# Fitting a helical minibinder to a VOC domain protein

How does a helical binder grip a site where oily side chains lie among charged and polar ones? The target, a VOC domain-containing protein from Chloroflexota, offers aromatic and aliphatic groups on loops, beside strands of mixed polarity. Burying nonpolar surface is generally favorable, but a polar group that loses its water needs a new partner. All the structures and binding outcomes here come from computation, and none has been measured.

Target sequence: MVTNFAGIIIWTNNFPTLTSFYKKILYKIPYSEKTNFISFKKDSFRLGIGTHSKVHDSNQDPYRIMINLKVSNIYEEAQRFKEMGIIFIRTVEKEHWGGLICTFNDPDNNIIQLLQFPEI

Starting binder, 91 residues: SLKKRLKELEKAAEKAAKILAKYKSDKIMKEFIEEFSKRFGMSYEELSKIFSHFLKMLRGAPPNNPYLGLIQGWFVQNVKKLFLKTEAEKQ

A model of the two together, with the target as the first chain:
């Protein structure tokens, strides 16, 4: 029986660039940091980034998997990311159901989306 | 215990979220608000705010909304937050 979502691993051939990026956008010290693998933790969920010999290129089909990150103030985070040089695919916009989102790429062309729920 | 009651509340909120997501009914919503108010001692007015926002989000969502699970999670968290506030105010 599957009991939990333990995490995901992003395998890369661009480890220094990708790890620097995720340290900056998550604004967190890695949970574990080794020569070819780092991880970030949130509760029981792990985001890993590692070098893998079978990964030779960036993401060629970037809409296959999207990474959703909840934020408390999407306008502040979007401004911080803009100052980091991040180019947005989609600037902050309101969804029909009331949430705010924006979208951009990581250095491997994986798609990241920020999500903020409406206030009550 | 508070931990047991919080677990019971969370289970009830998850069930209510699924039923409301399916039917999107004002009548069913009002029945749940009344149930939660009586069963968990929570303000009808505060519950109405949370439930009404949730129903509005559900009705505003396109068919096959990829955010449905996150919207349901948002609802459950706000109900839990209200419950904990209610219990703290009784002290």
């Amino acid at each position: 029986m599957v009991t939990n979502f333990a995490g995901i691993i992003i395998w890369t051939n661009n480890f220094p660039t990708l790890t620097s990026f995720y340290k900056k956008i998550l604004y967190k010290i890695p949970y574990s940091e080794k020569t070819n693998f780092i991880s970030f933790k949130k509760d029981s969920f792990r985001l890993g980034i590692g070098t893998h010999s079978k990964v030779h290129d960036s993401n060629q089909d970037p809409y296959r998997i999207m990474i959703n990150l909840k934020v408390s103030n999407i306008y502040e985070e979007a401004q911080r990311f803009k100052e980091m040089g991040i180019i947005f695919i989609r600037t902050v916009e309101k969804e029909h159901w009331g949430g705010l989102i924006c979208t951009f790429n990581d250095p491997d062309n994986n798609i990241i989306q920020l999500l903020q729920f409406p206030e009550i | 215990s508070l931990k047991k009651r919080l677990k019971e509340l969370e289970k009830a909120a998850e069930k209510a979220a699924k039923i409301l997501a399916k039917y999107k009914s004002d009548k069913i919503m009002k029945e749940f608000i009344e149930e939660f108010s009586k069963r968990f001692g929570m303000s009808y007015e505060e519950l109405s705010k949370i439930f009404s926002h949730f129903l509005k989000m559900l009705r505003g969502a396109p068919p096959n909304n990829p955010y449905l699970g996150l919207i349901q999670g948002w609802f459950v968290q706000n109900v839990k937050k209200l419950f904990l506030k209610t219990e703290a105010e009784k002290q």

The starting binder meets the target with its third and fourth helices. From helix 3, Ile50 and His53 rest on target Ile120, while Met57 lies against target Trp97, Phe117 and Pro118. From helix 4, Tyr67 and Ile71 contact target Trp97, and Tyr67 also hydrogen bonds to target Gln113. On the same helix, Leu70 meets target Phe117, Asn78 meets target Ile120, and Trp74 touches both.

Trial 1. For binder Met57 to Ile, the predicted effect on binding is a decrease from the starting design. Isoleucine at this helix 3 position keeps the contacts with target Trp97 and Pro118 but loses Phe117. A shorter, branched side chain probably cannot follow this surface as flexible methionine does. Met57 stays.

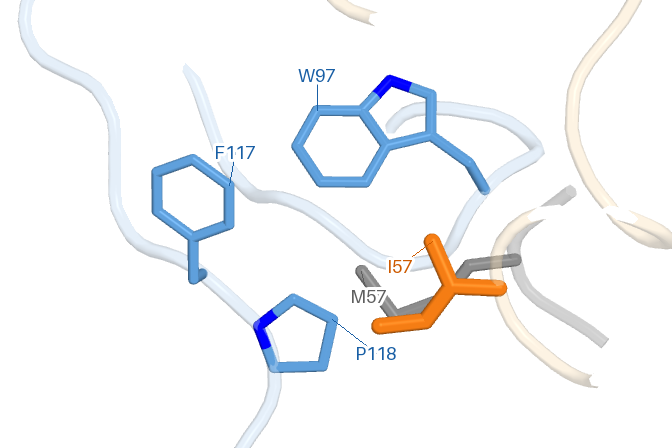
Binder Met57 to Ile, with the old side chain in gray, the new one in orange, and target Trp97, Phe117 and Pro118 in blue. Dashes in these pictures mark polar contacts in a single prediction; only those that persist from model to model count as bonds in the text.

Trial 2. Binder Met57 to Phe together with Tyr67 to Ser is predicted to bind far worse than the best design so far. The complex cannot be modelled reliably, so the new contacts are unknown. Both original residues touch target Trp97, and serine is probably too short to replace tyrosine's hydrogen bond to target Gln113. Either change could be responsible, and neither is kept.

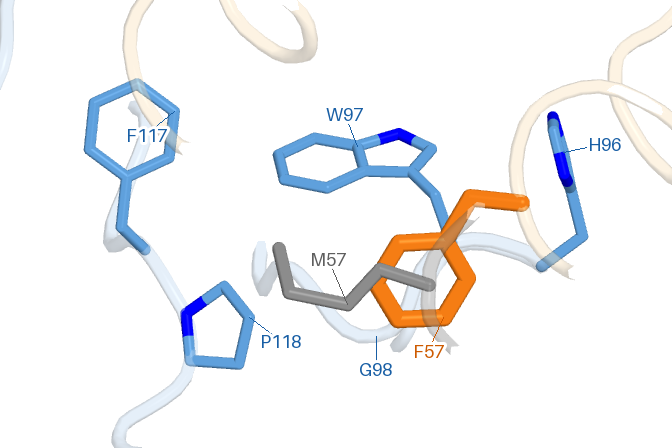
Binder Met57 to Phe, with target His96, Trp97, Phe117 and Pro118.

Trial 3. The change under evaluation is binder Asn65 to Ser, and the result is predicted to bind more tightly than the best design so far. This loop asparagine only grazes target Trp97, and serine makes no lasting contact, so the contacts do not explain the gain. An effect on the loop leading into helix 4 is one possibility. Ser65 is carried forward.

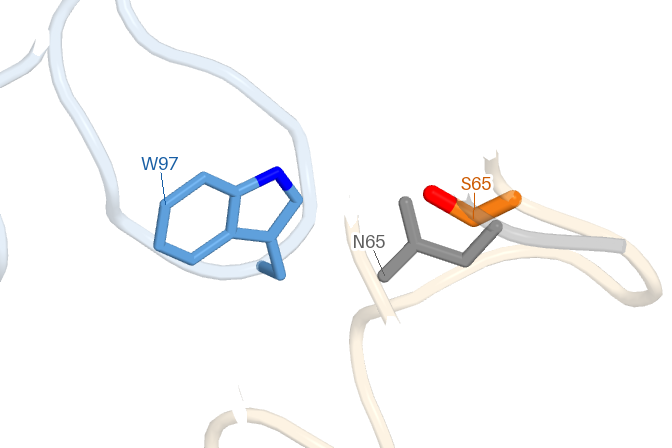
Binder Asn65 to Ser, with target Trp97.

Trial 4. The computed binding call for binder Met57 to Tyr is a large loss. In the best design so far, methionine lies against target Trp97 and Pro118, whereas with tyrosine the binder has no dependable placement. A rigid ring may be too bulky for the space that the slender chain occupies. Met57 is retained.

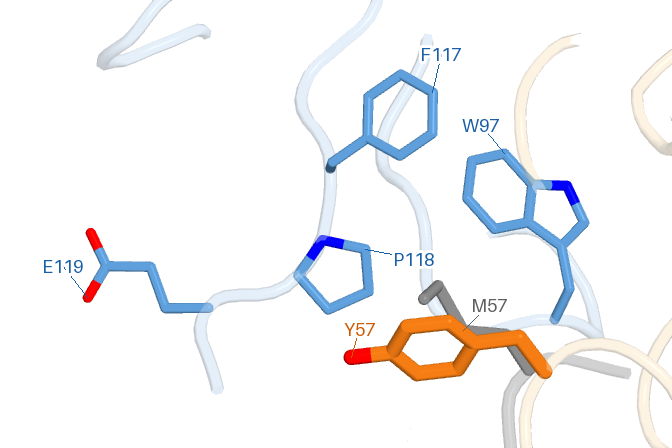
Binder Met57 to Tyr, with target Trp97, Phe117, Pro118 and Glu119.

Trial 5. For binder Lys49 to Trp, the predicted effect on binding is a large decrease. Both side chains reach target Ile120 from helix 3, so the larger one finds no new partner. One turn away, binder His53 loses its hydrogen bond to the backbone of target Glu119, suggesting that the bulky indole disturbs the fit against this loop. The change is dropped.

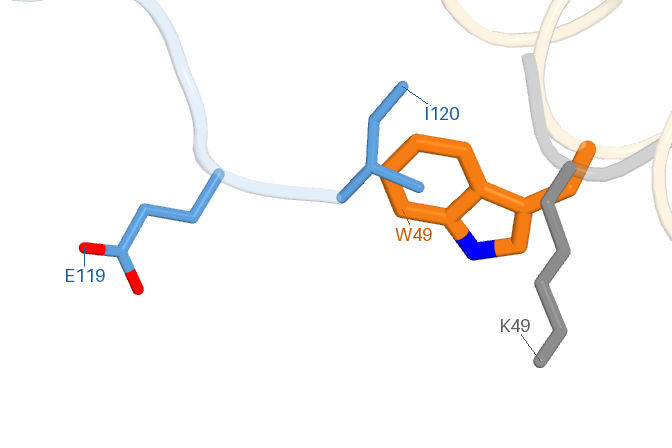
Binder Lys49 to Trp, with target Glu119 and Ile120.

Trial 6. Binder Met57 to Leu is predicted to bind far worse than the best design so far. Leucine touches target Trp97 and Pro118 just as methionine does, so the contacts alone do not account for the loss. Taken with the other replacements here, it suggests that an unbranched, flexible shape matters beyond simple hydrophobicity. Met57 stays.

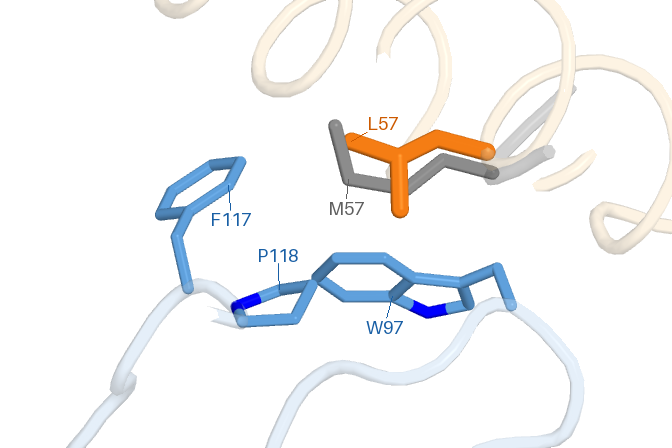
Binder Met57 to Leu, with target Trp97, Phe117 and Pro118.

Trial 7. The changes under evaluation are binder Lys49 to Trp and Trp74 to Met, and the result is predicted to bind far more loosely than the best design so far. Beforehand, both positions touch target Ile120, and Trp74 also covers target Phe117. Afterward, no trustworthy arrangement of the complex emerges. Since Lys49 to Trp is very damaging alone, the cost of Trp74 to Met is unknown. Both are discarded.

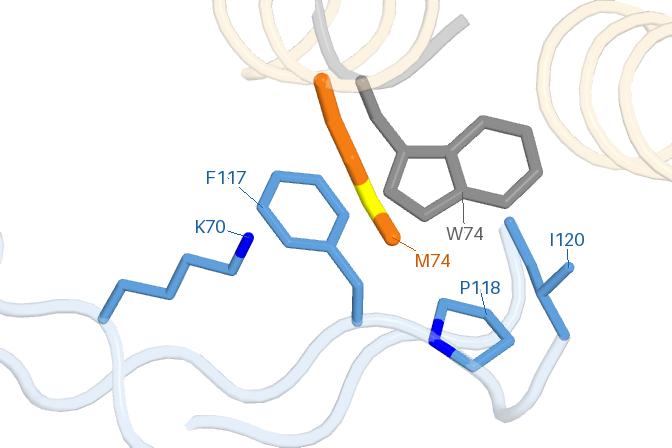
Binder Trp74 to Met, with target Lys70, Phe117, Pro118 and Ile120.

Trial 8. The computed binding call for binder Thr86 to Glu is essentially no change. This position lies far along helix 4, where neither side chain keeps contact with the target, so the added charge probably just faces water. The best design so far keeps Thr86.

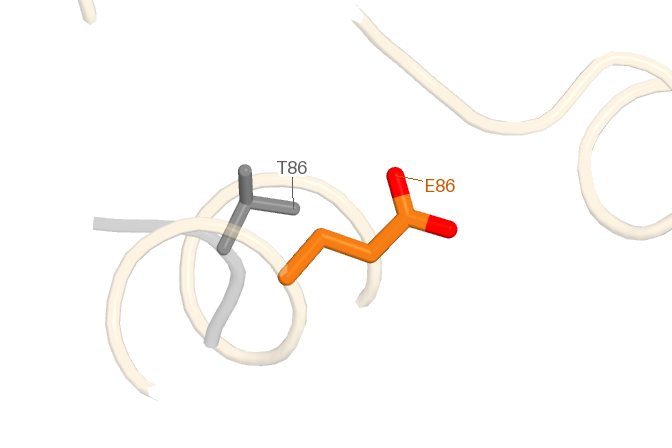
Binder Thr86 to Glu, with no target residue near enough to be drawn.

Trial 9. For binder Ile71 to Leu, the predicted effect on binding is a large decrease. Leucine keeps this helix 4 position against target Trp97 and adds target Phe117. Elsewhere, binder Ile50 gains contact with target Ile120, and binder Tyr67 trades target Ile101 for Leu115. Moving the side chain's branch point may shift Tyr67 into a poorer seat, so added contacts need not mean a better fit. Ile71 stays.

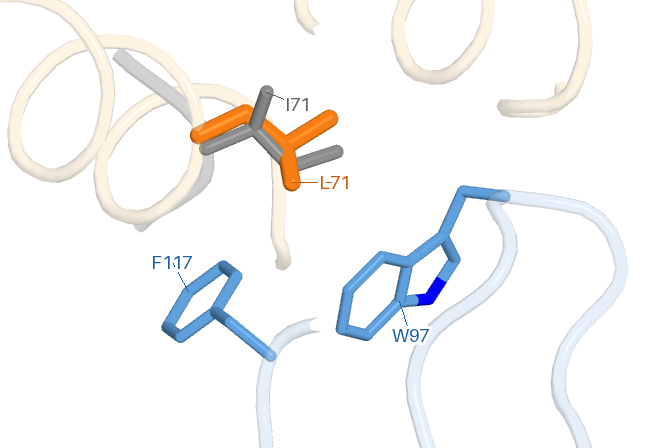
Binder Ile71 to Leu, with target Trp97 and Phe117.

Trial 10. Binder Ile71 to Thr is predicted to bind far worse than the best design so far. The modelled complex is too uncertain for its contacts to be read. Threonine branches as isoleucine does but is smaller and bears a hydroxyl, which probably makes it a poor partner for the ring of target Trp97. The change is dropped.

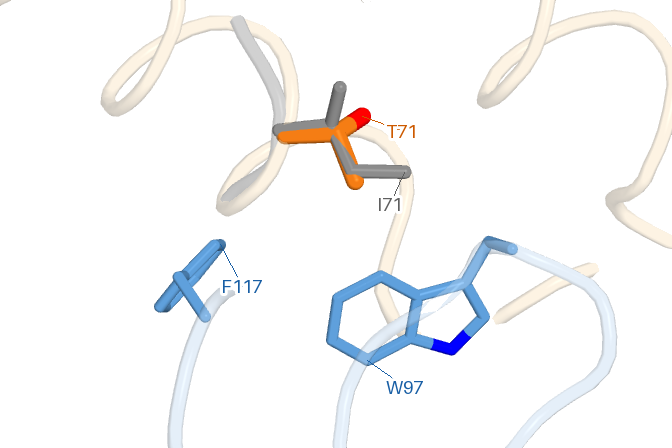
Binder Ile71 to Thr, with target Trp97 and Phe117.

Trial 11. The change under evaluation is binder Ala61 to Glu, and the result is predicted to bind far more loosely than the best design so far. The loop alanine only brushes target Trp97, while glutamate presses against it. Binder His53 loses its hydrogen bond to the target Glu119 backbone, and binder Tyr67 loses its bond to target Gln113. A larger, charged group beside the indole may push the binder out of position. Ala61 is retained.

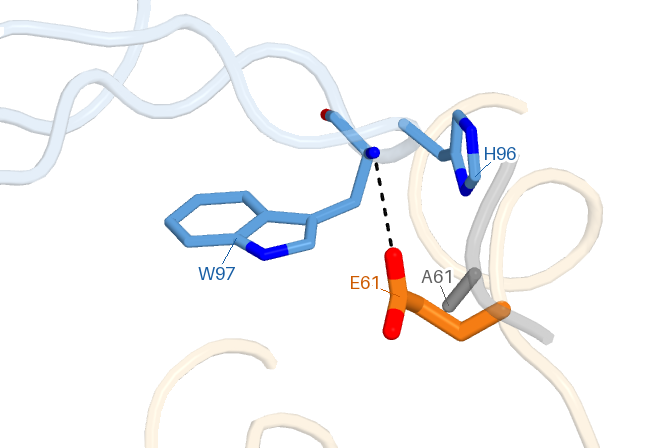
Binder Ala61 to Glu, with target His96 and Trp97.

Trial 12. The computed binding call for binder Leu70 to Phe together with Lys81 to Glu is a gain. Where leucine touches only target Phe117, phenylalanine also reaches Asn68 and Leu115 on the target's strands, and binder Tyr67 gains contact with Leu115 too. Position 81, farther along helix 4, has no stable target contact before or after. The ring's broader coverage is the likelier explanation, though neither change is tested alone. Both are carried forward.

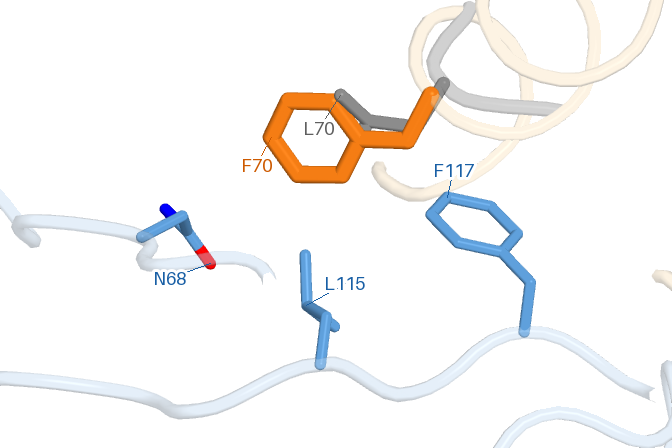
Binder Leu70 to Phe, with target Asn68, Leu115 and Phe117.

Trial 13. For binder Tyr67 to Ile, the predicted effect on binding is a decrease. Tyrosine spans target Glu95, Trp97, Ile101, Gln113 and Leu115 and hydrogen bonds to Gln113, while isoleucine keeps only Trp97. A contact gained between binder Asn78 and target Ile120 apparently cannot make up for the missing ring and hydroxyl. Tyr67 stays.

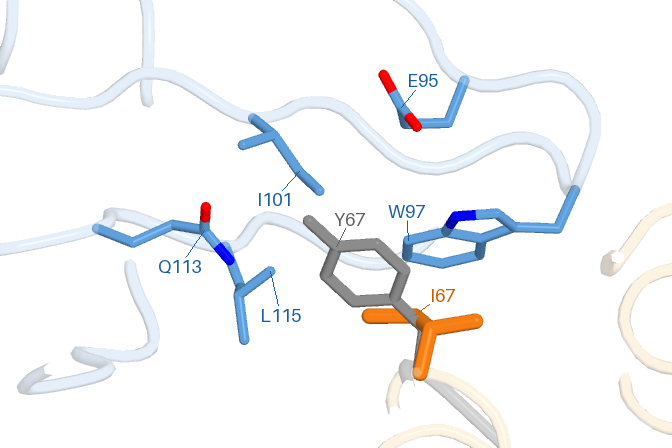
Binder Tyr67 to Ile, with target Glu95, Trp97, Ile101, Gln113 and Leu115.

Trial 14. Binder Ile71 to Leu, now next to Phe70, is predicted to bind far worse than the best design so far. Leucine again touches target Phe117 as well as Trp97, and binder Tyr67 loses its packing against target Ile101 and Gln113. Seeing Tyr67 disturbed in both settings strengthens the inference that isoleucine helps to seat it. Ile71 is retained.

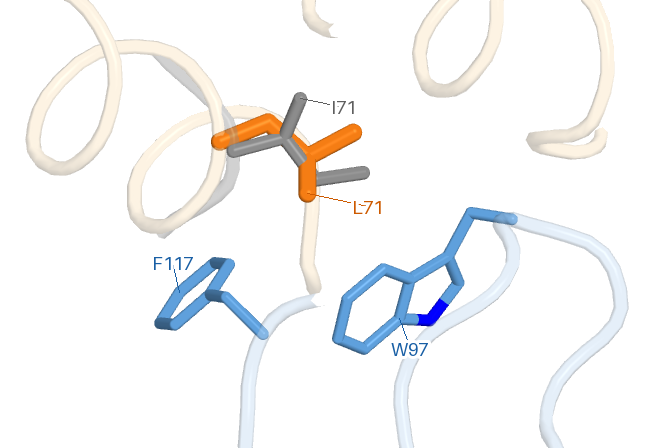
Binder Ile71 to Leu, with target Trp97 and Phe117.

Trial 15. The changes under evaluation are binder Gly60 to Asn and Trp74 to Asp, and the result is predicted to bind about as tightly as the best design so far. Position 60 in helix 3 only skims target His96 and Trp97 either way. Asp74 keeps target Phe117, gives up Ile120 and forms a salt bridge with target Lys70. Binder His53 moves its backbone hydrogen bond from target Glu119 to Pro118, which it now also lies against, and binder Pro62 meets target His96. Meanwhile, binder Lys49 leaves target Ile120, and binder Tyr67 packs less against target Gln113. The gains and losses may cancel, and neither change is kept.

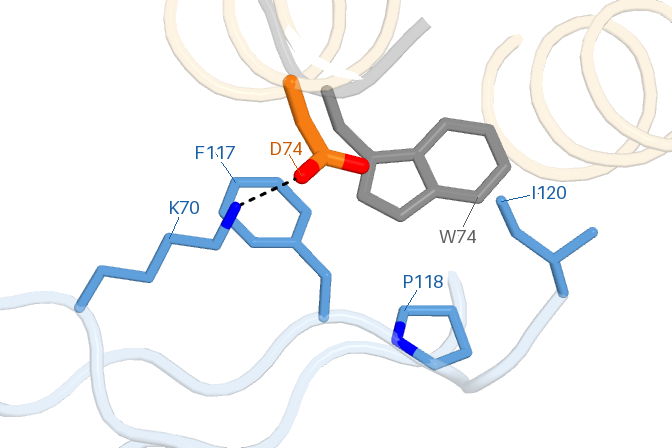
Binder Trp74 to Asp, with target Lys70, Phe117, Pro118 and Ile120.

Trial 16. The computed binding call for binder His53 to Leu is a gain. Leucine gives up the hydrogen bond from helix 3 to the target Glu119 backbone, but keeps target Ile120 and adds Pro118. Binder Tyr67 loses its packing against target Gln113 while still hydrogen bonding to it. Covering the nonpolar parts of the target loop seems worth more than a hydrogen bond that must compete with water. Leu53 is kept.

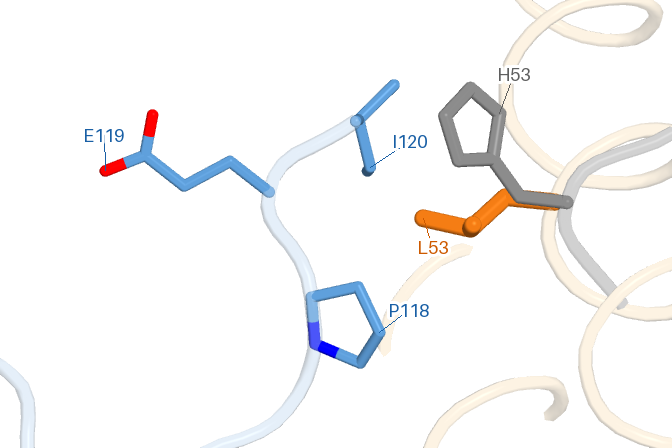
Binder His53 to Leu, with target Pro118, Glu119 and Ile120.

The best design overall combines His53 to Leu, Asn65 to Ser, Leu70 to Phe and Lys81 to Glu. It is predicted to bind far better than the starting design, and its interface is modelled with confidence.

Final sequence: SLKKRLKELEKAAEKAAKILAKYKSDKIMKEFIEEFSKRFGMSYEELSKIFSLFLKMLRGAPPNSPYLGFIQGWFVQNVKELFLKTEAEKQ

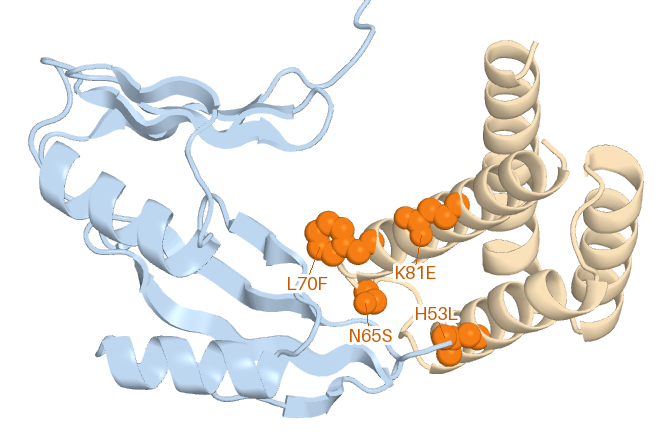
The whole final complex, with the target in pale blue, the binder in pale orange, and side chains that differ from the start as orange spheres.

The predictions favor a binder that covers target Trp97, Phe117, Pro118 and Ile120 with closely fitted nonpolar surface. On binder helix 3, that means slender Lys49 and aliphatic Leu53 against target Ile120, and flexible Met57 against target Trp97 and Pro118. On helix 4, it means Ile71 against target Trp97, Tyr67 with its ring and its hydrogen bond to target Gln113, and probably an aromatic ring at position 70 to reach the strands. Binder Trp74 covers target Phe117 and Ile120, although a salt-bridging aspartate does about as well when paired with Asn60. In the binder's loop, the small residues Ala61 and Ser65 are preferred.

The predictions disfavor tryptophan at binder position 49, branched or aromatic replacements at 57, glutamate at 61, loss of the tyrosine at 67, and leucine or threonine at 71. Around target Trp97, side chain shape appears to matter so much that even conservative swaps are best avoided.